Researcher: Which surface of the target does the binder cover?

Modeller: The target is a HicB family antitoxin from Mesorhizobium. The binder, two helices joined by an acidic loop, covers exposed strands, the neighbouring helix and an arginine-rich stretch. All structures and binding effects here are computational predictions, with no experimental measurements behind them.

Researcher: The target sequence is: MAGYRINVEPDDNGTLLITCPQLPIVVTFAEDEQGVRQHAVDAIETALASMIDDGEDVPRPDGQPGLVIDLPALTWLKLNLYWSLRDADITRAELARRLDWKRESVDRLFRLDHRSRLEQLEAAFSALGRTVEVDIRVAA

The starting binder is: NLKELKRALEFLEKQLNYLQKRIKEAEDDDDDDDDDDDDDEEYKEGLRHRYKQAKKAYKKFEKRFEKAKQ

Computed backbone of the complex, before any changes:
């Protein structure tokens, strides 16, 4: 599961209020059901980016049943890199040293808006003793 | 409900403040990087898009909050 549960509730105007139980800062809306996924992803990514910037723990999806919005694959990879770095108790400076990269190049891996190359993400995971495995599933 | 609307506005304000800060930092920090030539524009545009969406949400809930206050 590569995403967080959301709550979607009709409001007074016929638009849809979107919240996320595990990420309380996530509040947004959609005009109709077609817009729910994208607006939820935008708000969730903003919340995650803020938490990562502040060095906060990011809750892993709790596996509770509900409407789960899968994150874009790049976002999911960067989030897993963040968890992997924290699990290893390794600083970004140490990771930069292992990779022989500028510190800023490592920092960009943790900016969810930055379109990091897959090659760089794989190298970073490898430096933490991890391997990326891809699993493709039928949608819905 | 006024309490829920007020809480939503507070959260949206936090989102807007964060995004505004990040946009400002991106515009001021125009340093060269090995892997970011064209990526700087996409990065900034992504931040602006999210700011726009959060601003729309804020204005929508602000309007409802004022209406609910009467």
């Amino acid at each position: 599961m590569a995403g967080y549960r959301i709550n979607v509730e009709p409001d007074d105007n016929g638009t849809l209020l979107i919240t996320c139980p595990q990420l309380p800062i996530v509040v947004t809306f959609a005009e109709d059901e077609q817009g729910v996924r994208q607006h939820a992803v935008d708000a969730i990514e903003t919340a995650l980016a803020s938490m990562i910037d502040d060095g906060e723990d990011v809750p892993r999806p709790d596996g509770q049943p509900g409407l789960v919005i899968d994150l874009p694959a790049l976002t999911w990879l960067k989030l897993n890199l963040y968890w992997s770095l924290r699990d290893a108790d390794i600083t970004r400076a140490e990771l930069a040293r292992r990779l022989d990269w500028k510190r800023e190049s490592v920092d960009r891996l943790f900016r969810l808006d930055h379109r990091s190359r897959l090659e760089q993400l794989e190298a970073a995971f490898s430096a933490l003793g991890r391997t990326v495995e891809v699993d493709i599933r039928v949608a819905a | 409900n006024l309490k829920e609307l007020k809480r939503a506005l507070e959260f949206l304000e936090k989102q807007l403040n964060y995004l505004q800060k990040r946009i400002k930092e991106a515009e001021d920090d125009d340093d060269d990087d090995d892997d970011d030539d064209d990526d700087d524009e996409e990065y900034k545009e992504g931040l602006r898009h999210r700011y726009k969406q959060a601003k729309k949400a804020y204005k929508k809930f602000e309007k409802r909050f004022e209406k609910a206050k009467q």

The first trial is F61->L, in the binder's second helix, where the ring rests on target L17 and V27. What happens?

Modeller: Predicted binding is about the same, so the start remains the baseline. Leucine rests on target F29 instead, perhaps trading one hydrophobic contact for another.

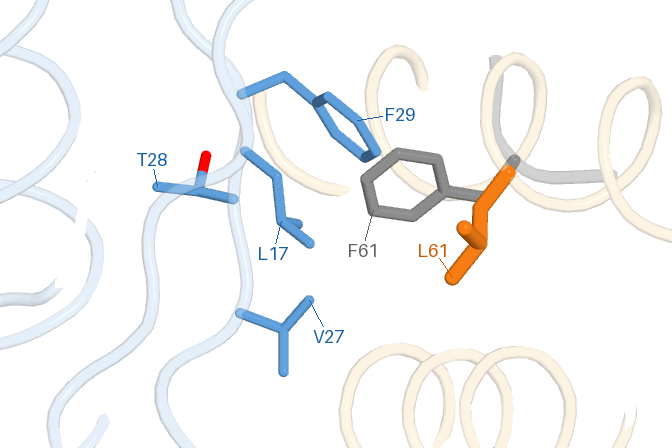
F61->L near target L17, V27 and F29, with the old side chain gray, the new one orange and target residues blue. Throughout, dashed lines are the polar contacts of just the one model drawn; a bond that most other predictions lack is treated as absent in the text.

Researcher: What about L47->M + R50->L? In the second helix, L47 touches target D113, while R50 forms salt bridges with E45 and D113.

Modeller: That design is predicted to bind more weakly. Methionine finds no steady partner, L50 meets target Q38, and the binder shifts. Losing a positive charge between acidic residues is a plausible cause, though the substitutions are not separated.

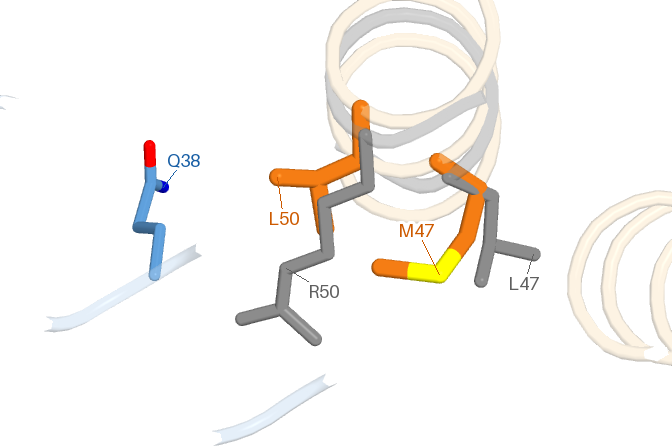
R50->L + L47->M near target Q38, with the old binder laid onto the new pose.

Researcher: Next is F11->L + D35->N + R64->Y. First-helix F11 lies on target P24, I25 and V27, loop residue D35 grazes R108 and R117, and R64 pairs with D11.

Modeller: Predicted binding hardly changes, and the baseline stays. L11 keeps only I25, N35 has no steady contact, and Y64 hydrogen-bonds to target D11 and T15. Those bonds may offset the lost packing and salt bridge.

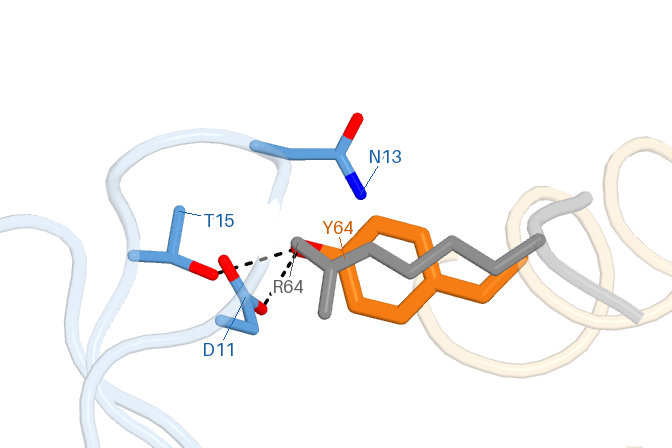
R64->Y beside target D11, N13 and T15.

Researcher: And Y18->F? This first-helix tyrosine lies against target A49, S50 and D53, hydrogen-bonding to D53 and the A49 backbone.

Modeller: It is predicted to bind more tightly and becomes the baseline. Phenylalanine keeps the packing without the hydrogen bonds, while binder K21 gains a salt bridge to target D53, and binder D36 to R117. The ring seems to matter more than the hydroxyl, whose removal may leave D53 freer for lysine.

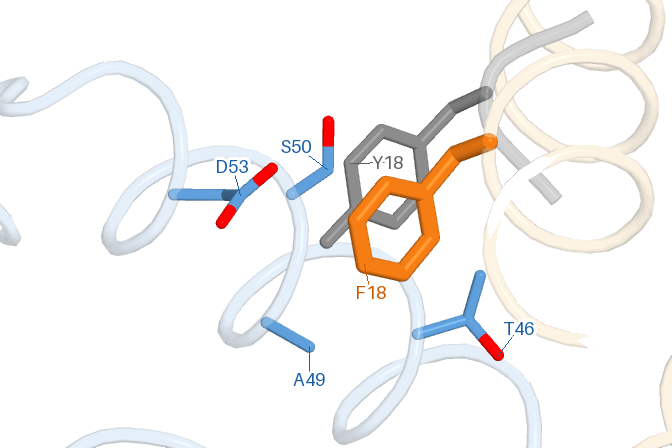
Y18->F against target A49, S50 and D53.

Researcher: How does Q15->L + D31->L fare? Q15, in the first helix, touches target I25 and T46 and hydrogen-bonds to the I25 backbone. Loop residue D31 has no steady partner.

Modeller: The pair is predicted to bind more weakly. L31 remains unengaged. L15 touches target I25, T46 and A47, but binder F11 and L12 lose V27. Leucine cannot hydrogen-bond to exposed backbone, which probably loosens this region.

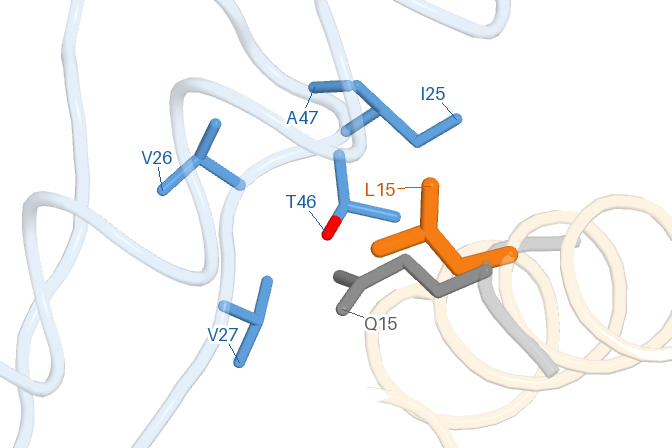
Q15->L among target I25, V27, T46 and A47.

Researcher: Consider F18->Y + L47->N. The ring sits on target A49, S50 and D53, and the leucine on D113.

Modeller: Binding is predicted to be much the same, so F18 stays. Y18 packs similarly without its earlier hydrogen bonds, N47 hydrogen-bonds to target D113, and binder R22 loses its bridge to D53. The new bond might compensate for restoring tyrosine.

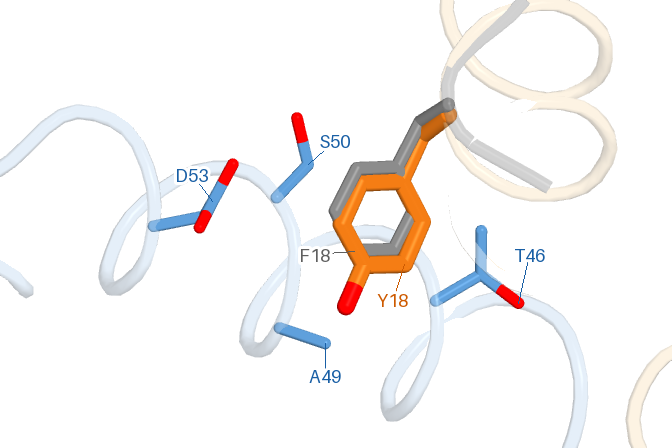
F18->Y beside target A49, S50 and D53.

Researcher: What of F11->G + F61->Y? F11 covers target P24, I25 and V27, and F61 covers L17 and V27.

Modeller: This design is predicted to bind more tightly, and both substitutions enter the baseline. G11 only brushes I25. Y61 lies on target L17 and F29 and hydrogen-bonds to D11, suiting a hydrophobic patch with an acidic rim. That may explain the gain, but neither change is isolated. The ring at binder position 11 appears dispensable.

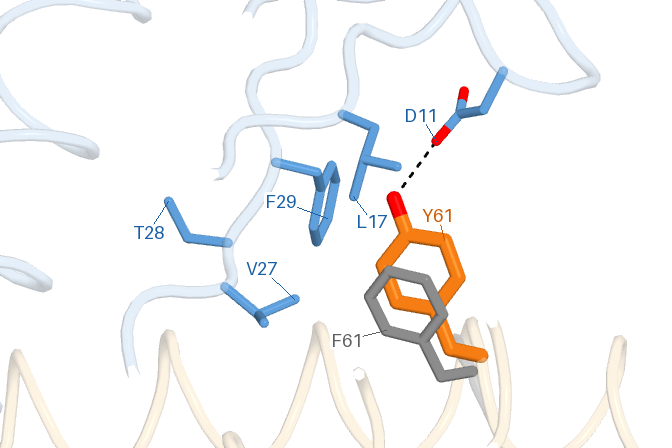
F61->Y near target D11, L17 and F29.

Researcher: Now D33->L + Y43->F. Loop residue D33 pairs with target R108, and Y43, in the second helix, touches and hydrogen-bonds to D113.

Modeller: There is little change in predicted binding, and neither is kept. L33 has no steady contact, while F43 rests on target D113 and H114. The lost polar links may be worth little, or be balanced by ring packing.

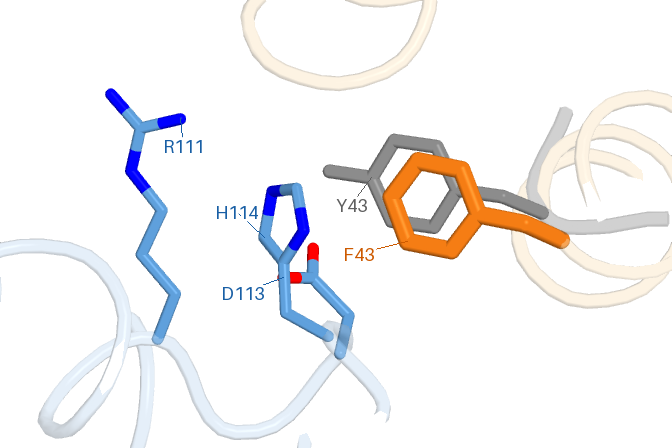
Y43->F near target R111, D113 and H114.

Researcher: What does L19->N do? That first-helix leucine sits against target T46.

Modeller: The binder is predicted to bind more weakly. Asparagine scarcely reaches T46. A polar amide probably covers the threonine's methyl group less well than leucine does.

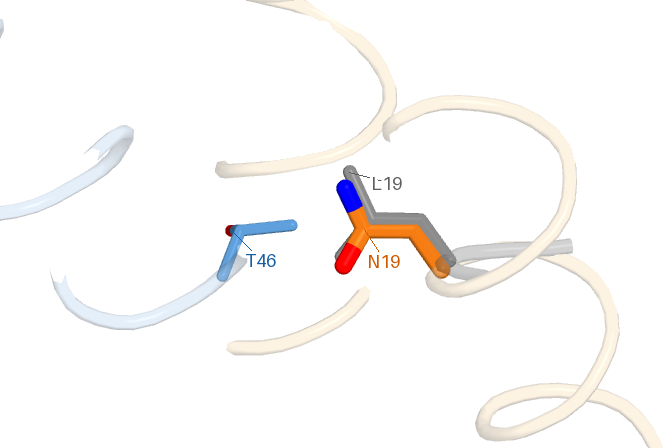
L19->N beside target T46.

Researcher: And N17->R, at a first-helix position with no steady target contact?

Modeller: Predicted binding is essentially unchanged, as is the baseline. Arginine finds no partner either, so its charge presumably adds little here.

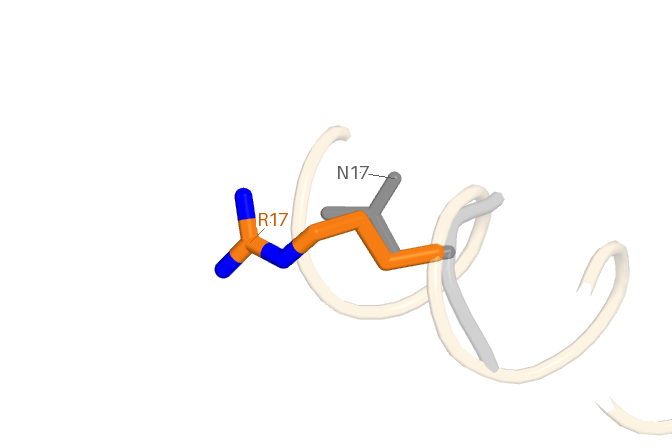
N17->R, with no target residue close enough to be drawn.

Researcher: Take D39->E + A57->I, both in the second helix. D39 forms a salt bridge with target R115, and A57 touches F29.

Modeller: The result is predicted to bind far more weakly. E39 loses R115 despite keeping its charge. I57 touches target T28 and F29, but binder L12, Q15 and K56 lose packing on V27, I25 and F29 respectively. The branched side chain may wedge the binder off the strand, though the lost bridge could also contribute.

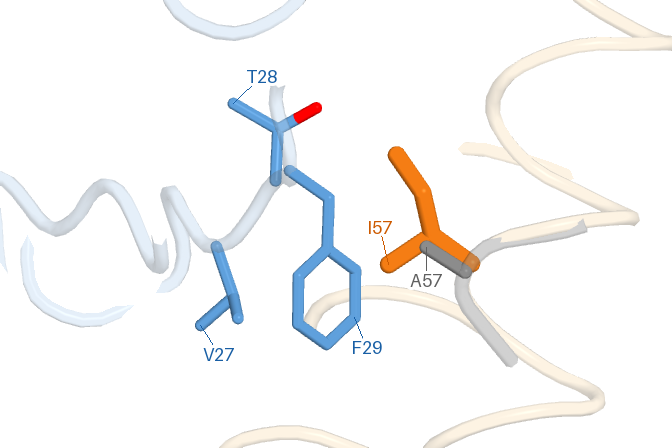
A57->I against target V27, T28 and F29.

Researcher: How about A8->V + Q15->N + E42->M? First-helix A8 touches target V27, and second-helix E42 pairs with R115. Q15 rests on I25 and T46 and hydrogen-bonds to the I25 and V27 backbone.

Modeller: This combination is also predicted to bind far more weakly. V8 keeps V27, M42 just grazes R115, and N15 retains only T46. Asparagine seems too short to reach the backbone. That fits the leucine result, although position 15 changes alongside others in both trials.

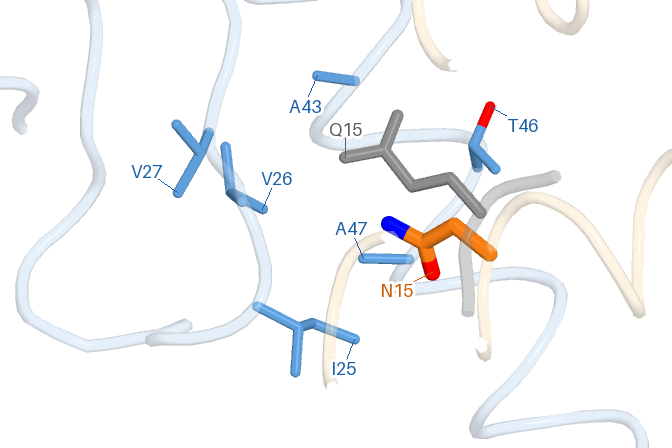
Q15->N near target I25, V27 and T46.

Researcher: What happens with K56->W? This second-helix lysine lies against target F29.

Modeller: It is predicted to bind much more weakly. Tryptophan touches target T15, F29 and E31, but binder Q15 loses its bond to the V27 backbone and Y61 its bond to D11. The bulky ring probably disturbs the fit, and it removes a positive charge near acidic E31.

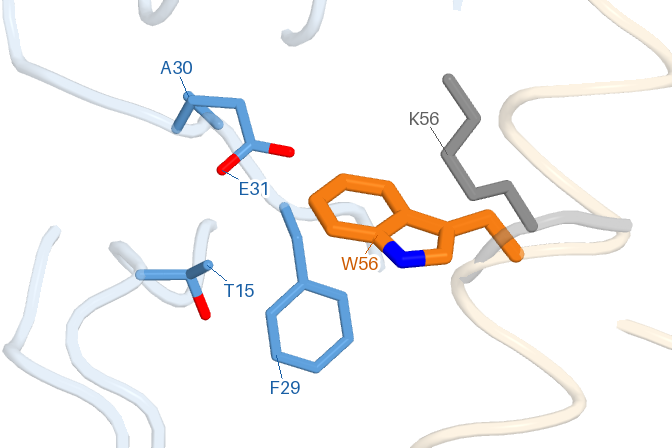
K56->W beside target T15, F29 and E31.

Researcher: And K60->R, one helical turn along? K60 hydrogen-bonds to target T15 and rests on F29.

Modeller: Arginine is predicted to bind more weakly. It keeps both interactions, and binder K14 even gains a bridge to target E56, so the contacts do not explain the loss.

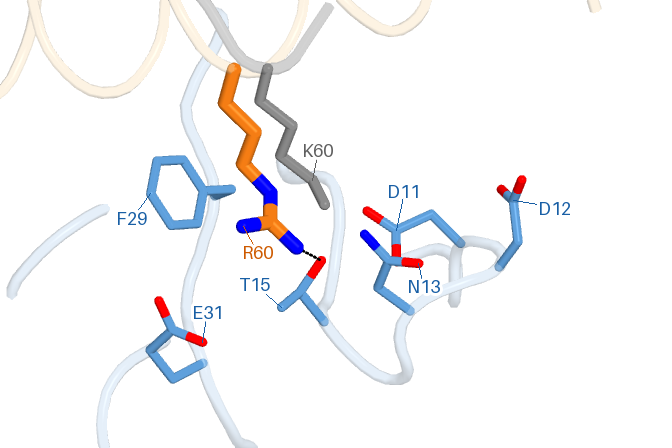
K60->R near target D11, T15 and F29.

Researcher: Next comes L12->I + L47->Y + R64->Y. L12 rests on target V27, L47 now only brushes D113, and R64 pairs with D11 and D12.

Modeller: Predicted binding stays about level, and none is adopted. I12 keeps V27, Y47 lies against D113, and Y64 hydrogen-bonds to target N13. Binder Q53 also gains hydrogen bonds to H39 and the F29 backbone, which may help replace the salt bridges.

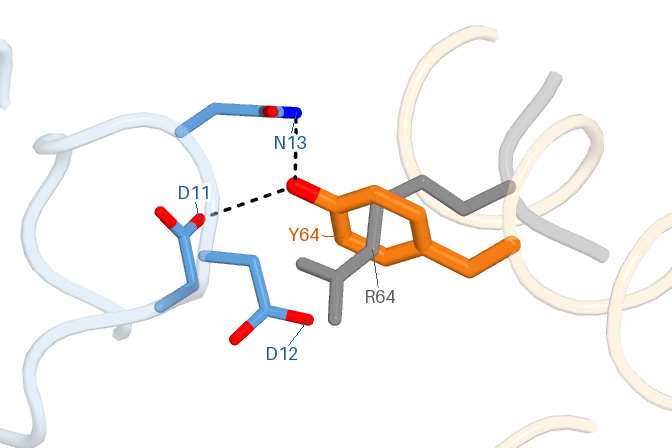
R64->Y beside target D11, D12 and N13.

Researcher: What about L12->A + F18->W? The leucine contacts target V27, and the ring A49, S50 and D53.

Modeller: That pair is predicted to bind far more weakly. W18 keeps its neighbours, adds target T46 and hydrogen-bonds to D53. However, A12 loses V27, as does the hydrogen bond from binder Q15. Alanine may be too small, tryptophan too large, or both.

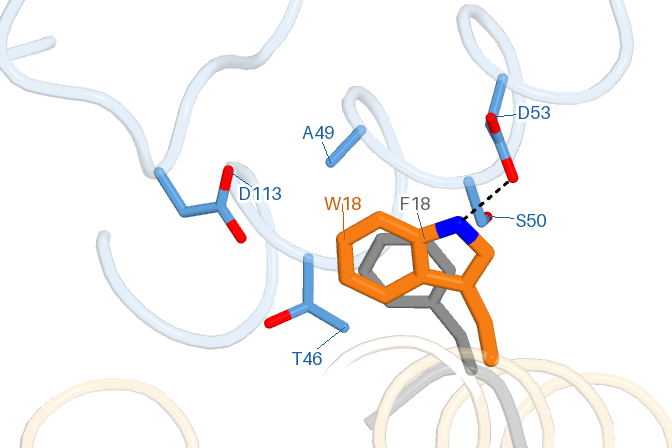
F18->W against target T46, A49, S50 and D53.

Researcher: And K56->V + K60->Y? Both lysines lie on target F29, and K60 hydrogen-bonds to T15.

Modeller: The design is predicted to bind much more weakly. Both replacements keep F29, and Y60 hydrogen-bonds to T15 and D11, while binder Y61 loses D11. The tyrosines may compete, and losing positive charge beside acidic residues could hurt. Charge cannot be everything, since K60->R preserves it.

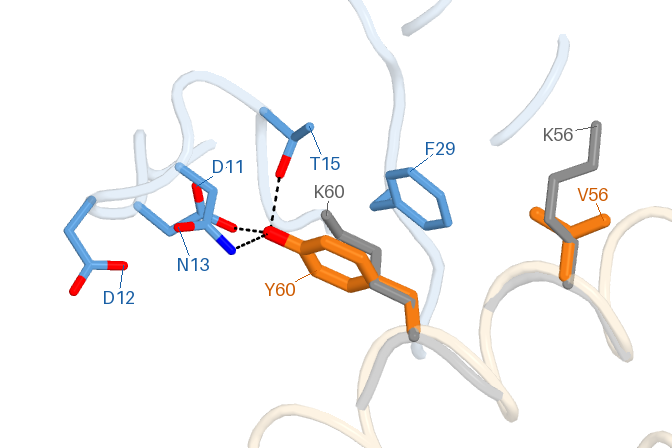
K60->Y + K56->V near target D11, T15 and F29.

Researcher: How does A8->Y + A26->N + Y43->F do? A8 touches target V27, first-helix A26 has no steady partner, and Y43 touches and hydrogen-bonds to D113.

Modeller: It is predicted to bind more tightly and becomes the baseline. Y8 covers target L17 and V27, N26 hydrogen-bonds to R111, and F43 lies along D113, H114 and R115. Y43->F brings no predicted gain when paired with D33->L, so the added hydrophobic cover or hydrogen bond may matter more, though none is isolated.

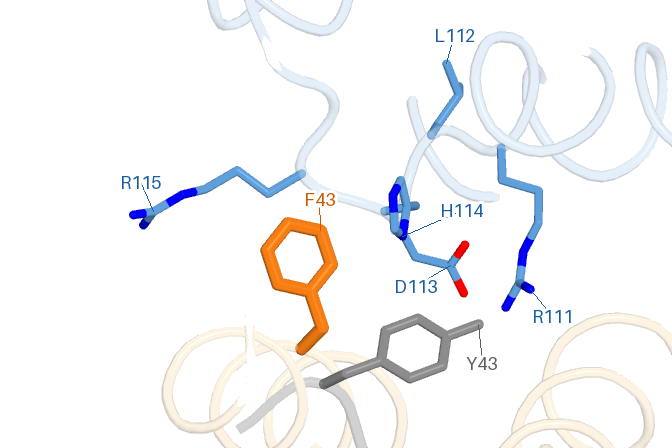
Y43->F beside target D113, H114 and R115.

Researcher: Which design is best overall?

Modeller: That one, carrying A8->Y + F11->G + Y18->F + A26->N + Y43->F + F61->Y. It is predicted to bind far more tightly than the start, with a confidently modelled interface.

Its sequence is: NLKELKRYLEGLEKQLNFLQKRIKENEDDDDDDDDDDDDDEEFKEGLRHRYKQAKKAYKKYEKRFEKAKQ

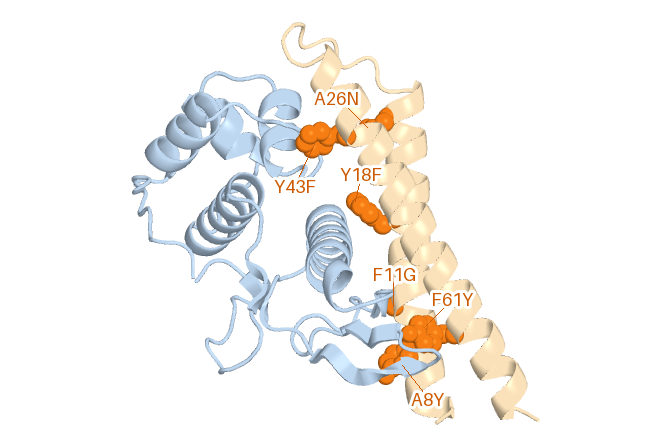
The whole final complex, with the target pale blue, the binder pale orange and side chains that differ from the start as orange spheres.

Researcher: So what does this target want from a binder?

Modeller: The predictions favor hydrophobic cover over target L17 and V27, here from binder Y8, L12 and Y61, with Y61 also bonding to D11. They favor glutamine at binder position 15 to reach the I25 and V27 backbone, and F18 and L19 against the target helix. Around target F29 and its acidic neighbours, they favor lysines at binder positions 56 and 60 and a small residue at 57. Binder R50 complements target D42 and E45, while N26, D39 and F43 meet the stretch from R111 to R115. Binder positions 17, 47 and 64 look more tolerant.

The predictions argue against bulk at 56 or 57, arginine at 60, asparagine at 19, shrinking L12, and replacing Q15 or R50, although several of these lessons rest on combined substitutions. Extra contacts seem of little use when they cost the hydrogen bonds to the target's backbone.